User: Which surface of catechol 2,3-dioxygenase does this 83-residue minibinder cover?

Target: MDLHLEVVVLPVSDVDRAKEFYKGLGWREDADIVGGDQFRIVQLTPPGSGCSISFGTGVTTMTPGSLQGLLLVTRDIEAARAELLERGAPVSEVFHGSAGRFHPDDPGVRQPGRDPEGRSYQSHAVFSDPDGNGWVLQEITERLPGR

Starting binder: MREKLERAFALLEPLATPKQLRDLRESLLKSADLMANEFGYDEEYVFNVILRAIGFLLQANADRISAEDRTRVLSEIEAVFSE

Structure prediction before any mutation:
């Protein structure tokens, strides 16, 4: 079975604010479709991604800001962090170890900096959008067999 | 592309207020133009994005459009886009 995650719906409270935030990161606007006063759907795609995000009015019943654990991969986490910071995302310091990925509110379990052995998969940073939806940035420099 | 989009609007017209249809036409045509002409997306992909947006629109109006009408019109639009 060959399945690809195509779109993730994000719950936001202010569609224009969310659109400005993600477009500011360099994410491409695919669509912004309005159907009366109570419906709008925006689709944006991160650079190089086959998966998009969508958000709007009347598109989900999830609580704004409630989605966590969205994961972005990069080959150079320090460069990606620096660019995202410049573009307005409040990216955390880079950290390593696995515990930080699952505890965005507990920085005490994070070990500072990139993985000291330079291992793929081991270096992370996190950020949230204006509503609180949470993203994880992971460095993958070499993919393990099977992916 | 424009011809199929106009046929989709005609299918939605009995189910939409004039404002809903006008907003949809303006925003949908703008988005389709952006995807197809500015970014060079394949026409079939553009139609898939639009079809998903229409599906969300119909669901957002489930309080006044029956499930039967929503399913029927979505299937009809999908058939138009697939011609």
């Amino acid at each position: 079975m060959d399945l690809h995650l195509e779109v993730v719906v994000l719950p936001v409270s202010d569609v224009d604010r969310a659109k400005e935030f993600y477009k500011g990161l360099g994410w491409r606007e695919d669509a912004d479709i309005v159907g009366g006063d109570q419906f709008r759907i925006v689709q944006l795609t991160p650079p190089g991604s086959g998966c998009s995000i969508s958000f709007g009015t009347g598109v989900t019943t999830m609580t704004p800001g409630s989605l966590q654990g969205l994961l972005l991969v990069t080959r150079d986490i320090e460069a990606a962090r620096a660019e995202l910071l410049e573009r307005g995302a409040p990216v955390s310091e880079v950290f390593h170890g696995s515990a930080g990925r699952f505890h965005p509110d507990d920085p005490g379990v994070r070990q500072p900096g990139r993985d000291p052995e330079g291992r793929s998969y081991q270096s992370h940073a996190v950020f949230s959008d204006p509503d609180g939806n949470g993203w994880v940035l992971q460095e993958i420099t070499e993919r393990l067999p099977g992916r | 592309m424009r011809e199929k989009l106009e046929r989709a609007f005609a299918l939605l017209e009995p189910l939409a207020t004039p404002k809903q249809l006008r907003d949809l036409r303006e925003s949908l045509l703008k988005s389709a133009d952006l995807m197809a002409n500015e970014f060079g997306y394949d026409e079939e992909y553009v139609f898939n994005v639009i079809l998903r947006a229409i599906g969300f629109l119909l669901q957002a109006n489930a309080d006044r459009i029956s499930a039967e009408d929503r399913t029927r019109v979505l299937s009809e639009i999908e058939a138009v886009f697939s011609e």

Reply: Mostly β-strands. Binder helix 2 follows the target from R28 to D37, hydrogen bonding to its backbone, while helix 3 covers a nonpolar patch formed by target I33, F39, I41 and V59. All structures and binding changes here are computed rather than measured, reflecting how a structure prediction model rates each variant's interface.

User: What does the mutation L57→F do in the first round?

Reply: Binder L57, on helix 3, rests against target G35 and F39. With phenylalanine the design ranks better and becomes the best design so far. The ring keeps both partners, while binder D23 and L24 now reach target G35 and binder L28 meets target I33. A broader side chain probably fills the space over the glycine more fully.

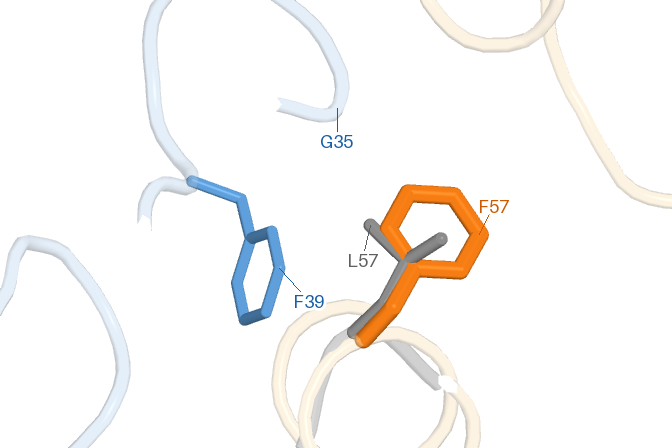
L57→F beside target G35 and F39, with the old side chain gray, the new one orange and target residues blue. Throughout, dashed lines are the polar contacts of just the one model drawn; the description keeps to bonds found in a majority of the models.

User: What about L24→R, on helix 2?

Reply: Binder L24 touches target G35 and shares a backbone hydrogen bond with target V34. By the model, this variant is far less likely to bind, and it cannot be placed reliably. A long, charged side chain may be hard to bury against the strand.

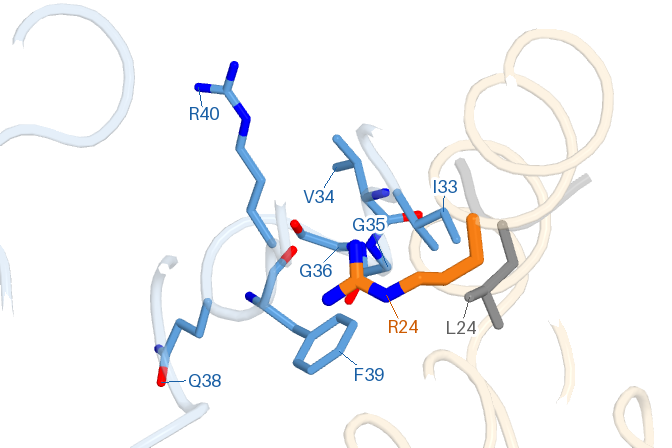
L24→R, overlaid on the earlier design's pose, near target I33 to G36 and Q38 to R40.

User: And F56→Y?

Reply: Binder F56 sits among target F39, I41 and V59. The ranking is essentially unchanged, so phenylalanine stays. Tyrosine meets the same residues, suggesting that the ring does the work and the hydroxyl adds little.

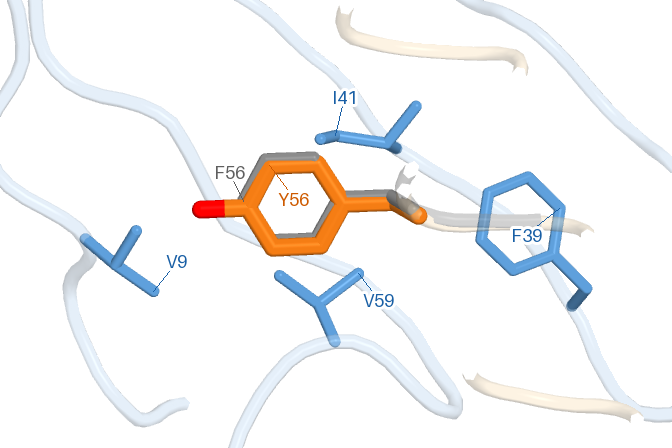
F56→Y with target V9, F39, I41 and V59.

User: How does F57→R fare?

Reply: The binder's ring covers target G35 and F39. Arginine ranks far worse, with no dependable binding arrangement. Its charge probably suits this nonpolar spot less than either leucine or phenylalanine does.

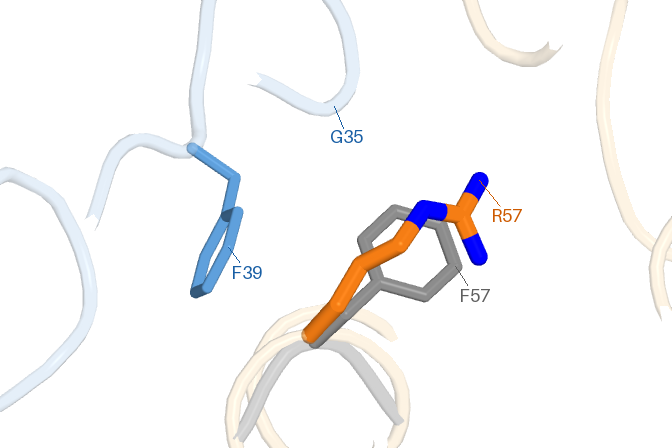
F57→R beside target G35 and F39.

User: What happens with L24→S?

Reply: This replaces the leucine lying against target G35, and the design ranks far worse. The backbone bond to target V34 survives, but serine misses G35, and binder L28 and A53 lose touch with target I33. Serine seems too small and polar to support the surrounding packing.

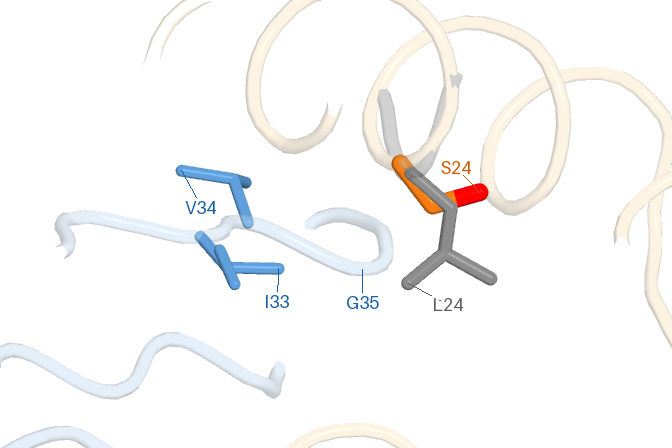
L24→S with target I33, V34 and G35.

User: And L24→W?

Reply: Again the starting point is leucine beside target V34 and G35. Tryptophan makes binding far less likely, by the model, which settles on no clear placement. Its double ring is probably too bulky for the space.

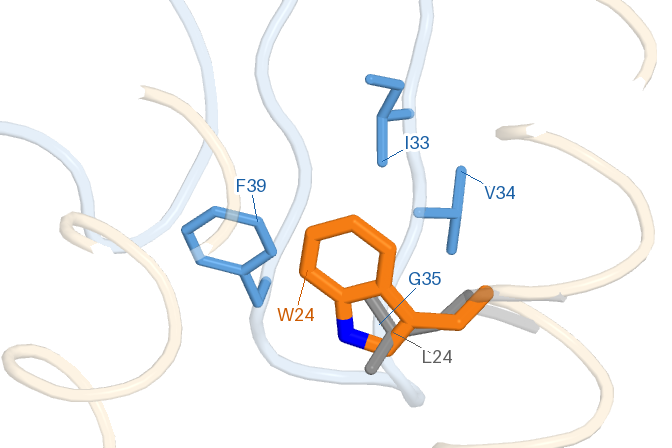
L24→W with target I33, V34, G35 and F39.

User: What does S27→I do?

Reply: Binder S27, on helix 2, lies against target I33 and V34 and hydrogen bonds to the V34 backbone. The variant ranks far worse, and its docking is uncertain. Isoleucine removes the hydroxyl and likely crowds a close approach between helix and strand.

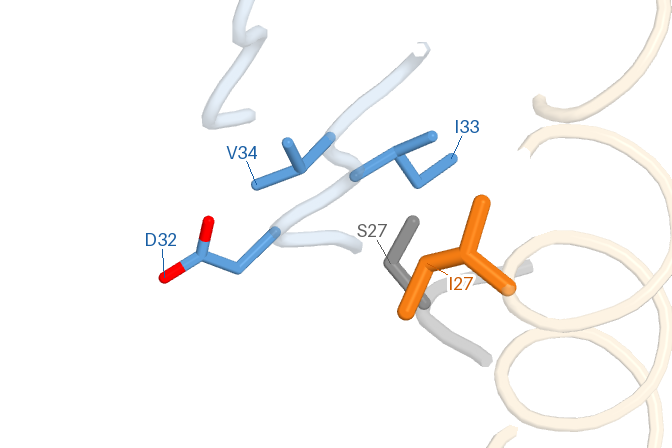
S27→I beside target D32, I33 and V34.

User: What about S31→D, a turn further along?

Reply: Binder S31 touches target A31 and bonds to the backbone of target D32. Aspartate ranks worse. It retains those interactions and leans on D32, but sits near target E29, which loses its contact with binder L34. Repulsion from this acidic stretch is a plausible cause.

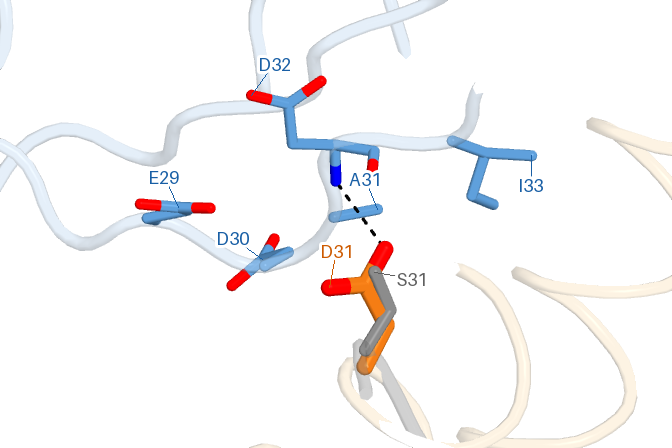
S31→D alongside target E29 to I33.

User: How does L24→Q compare?

Reply: Leucine provides the contact with target G35 and the backbone bond to V34. Glutamine ranks worse, though less severely than the other replacements here. It preserves both interactions, so its size may be acceptable while its polar tip is less welcome.

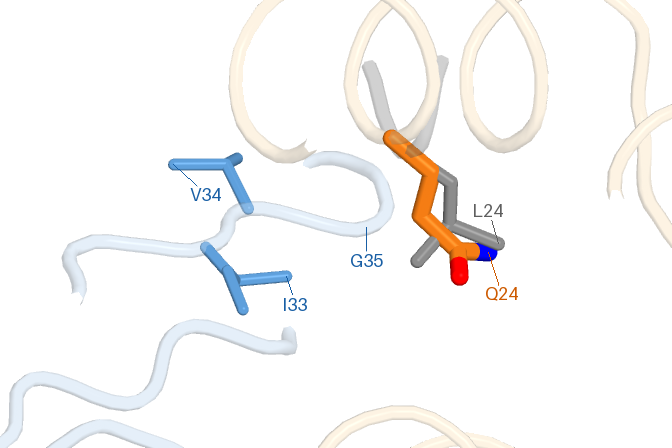
L24→Q with target I33, V34 and G35.

User: And D23→V?

Reply: Binder D23, on helix 2, touches target V34 and G35 and hydrogen bonds to the G36 backbone. The model rates the valine variant less likely to bind. Valine still meets V34 and G35 but cannot form that bond, and binder K19 and Q20 lose packing against target D37 and G36, respectively. Its β-branched shape may sit poorly in the helix.

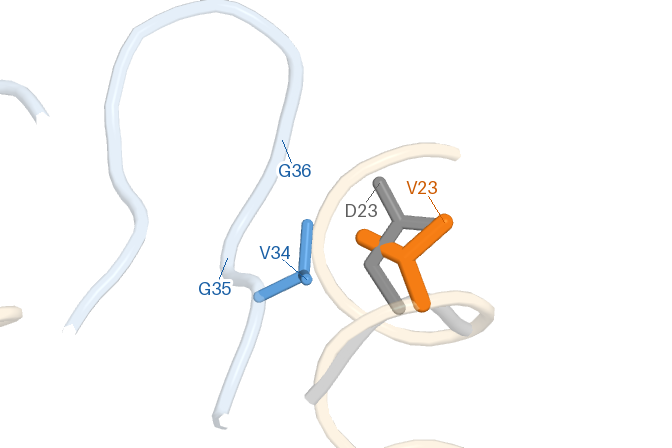
D23→V beside target V34, G35 and G36.

User: What comes of S27→L?

Reply: The binder's serine nestles by target I33 and bonds to the V34 backbone. Leucine ranks far worse and yields no trustworthy complex. Since it behaves like isoleucine despite suiting helices better, extra bulk or the missing hydroxyl is the likely problem.

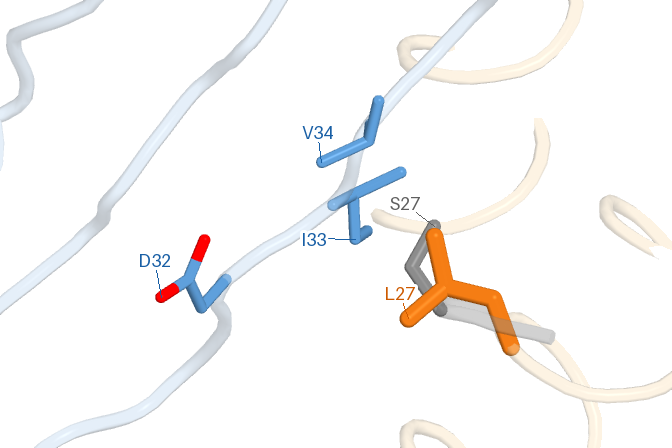
S27→L beside target D32, I33 and V34.

User: What about Y45→W, on helix 3?

Reply: Binder Y45 hydrogen bonds to target Q43. The variant ranks about level with the best design so far, and tyrosine stays. Tryptophan makes no consistent target contact, and binder Y41 loses its packing against target D30. The contacts don't explain why these losses cost so little.

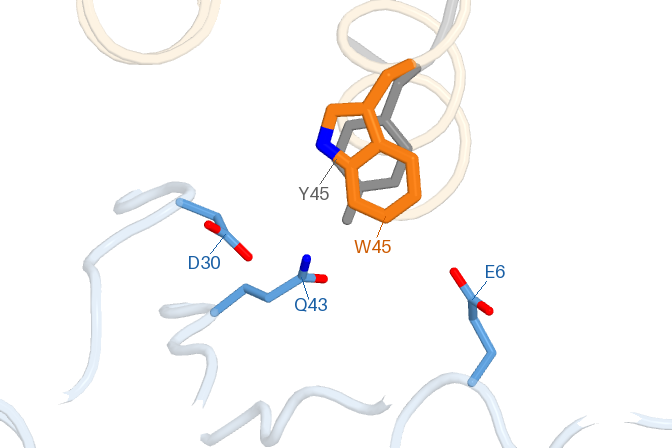
Y45→W with target E6, D30 and Q43.

User: And D23→M?

Reply: Aspartate lies over target V34 and G35, bonded to the G36 backbone. Methionine leaves the ranking about where it was and is not kept. It touches target V34 and G36 without the hydrogen bond, so losing that bond alone seems not to explain valine's result. An unbranched, flexible side chain may simply fit more easily.

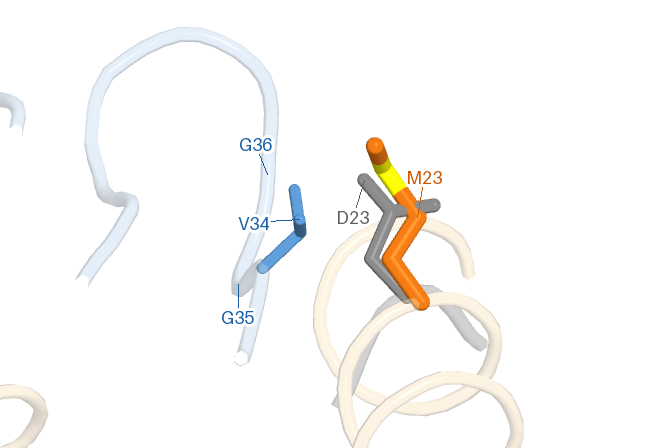
D23→M beside target V34, G35 and G36.

User: How does the round with Y41→L go?

Reply: Binder Y41, in the loop between helices 2 and 3, touches and hydrogen bonds to target D30. Leucine ranks better and joins F57 in the best design so far. It rests against target R28, while binder Y45 takes over the bond to D30 and binder V49 reaches target Q43. The smaller residue may let helix 3 settle closer.

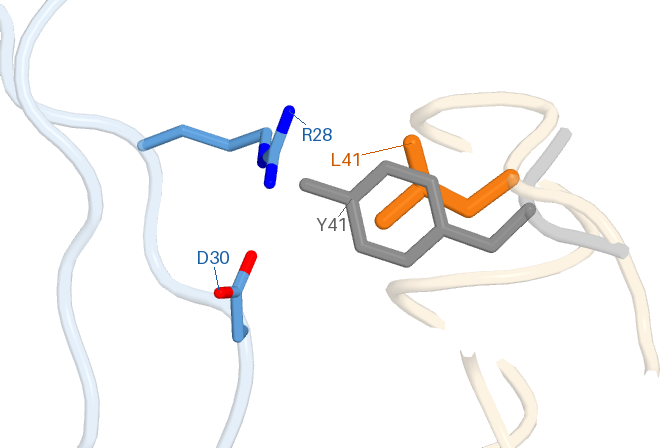
Y41→L with target R28 and D30.

User: What does R52→P do?

Reply: Binder R52 contacts target V7 and hydrogen bonds to target Q43. With proline, binding is less likely, by the model. Both interactions disappear, binder Y45 loses its bond to Q43, and binder L41 leaves target R28. Proline lacks a backbone NH and probably distorts helix 3 as well.

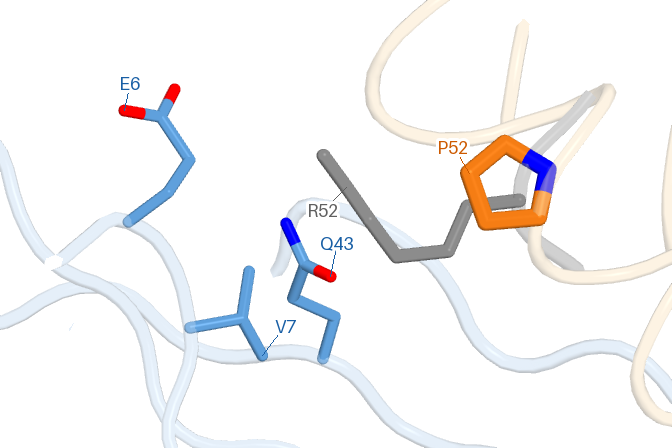
R52→P near target E6, V7 and Q43.

User: What about F39→N on the binder?

Reply: The binder's own F39, at the end of helix 2, leans on target R28. Asparagine ranks better and is carried forward. It keeps that contact and adds a hydrogen bond to the backbone of target E29, which plausibly anchors this end of the helix.

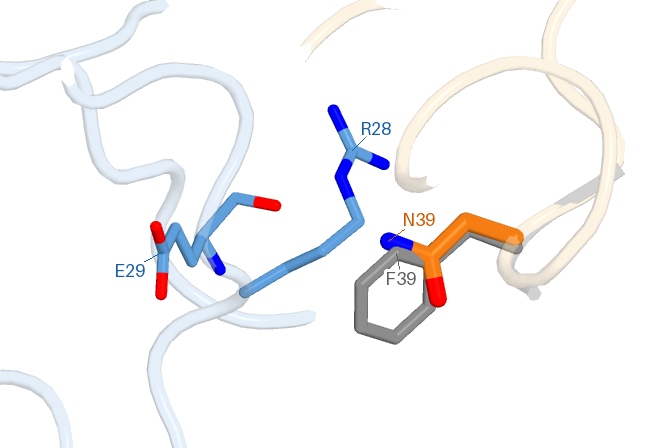
Binder F39→N with target R28 and E29.

User: And T71→E?

Reply: Binder T71, on helix 4, has no lasting contact with the target. The ranking hardly moves, so threonine remains. Glutamate makes no steady contact either, and is presumably too distant to matter.

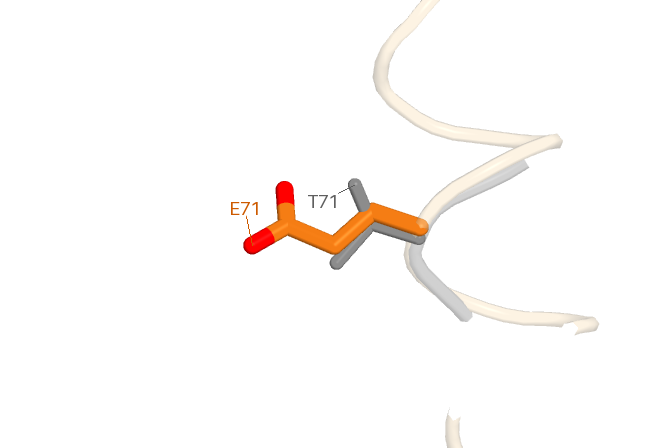
T71→E, with no target residue near enough to draw.

User: Which design is best overall?

Reply: The one combining L57→F, Y41→L and F39→N. It ranks far better than the start, and its interface is predicted with confidence.

Its sequence: MREKLERAFALLEPLATPKQLRDLRESLLKSADLMANENGLDEEYVFNVILRAIGFFLQANADRISAEDRTRVLSEIEAVFSE

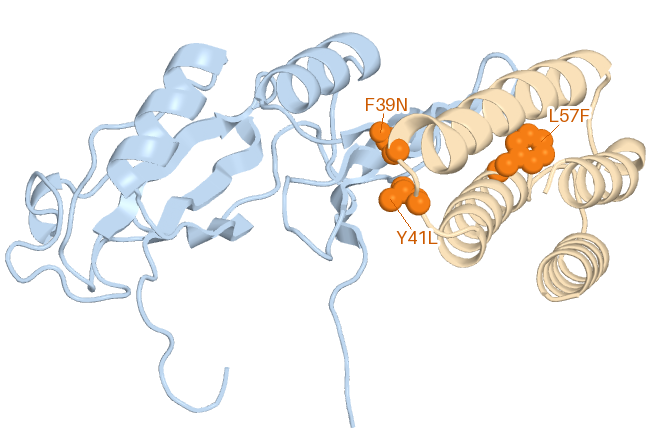
The final complex, with the target pale blue, the binder pale orange and side chains that differ from the start as orange spheres.

User: What does this target want from a binder?

Reply: The predictions favor a helix fitted closely along the target's strand, with small polar side chains bonding to its backbone: binder S27 to target V34, S31 to target D32, and N39 to target E29. Binder position 24 does best with a medium-sized, nonpolar leucine, while position 23 accepts aspartate or methionine.

On helix 3, they favor aromatic rings over the patch around target F39: phenylalanine at 57, and phenylalanine or tyrosine at 56. Leucine at binder position 41 suits the spot by target R28. Binder Y45 and R52 bond to target Q43, although tryptophan at 45 is tolerated in the design that still has Y41.

The changes to avoid, by the model, are bulky nonpolar residues at binder position 27, tiny, polar or oversized ones at 24, valine at 23, negative charge at 31, arginine at 57 and proline at 52.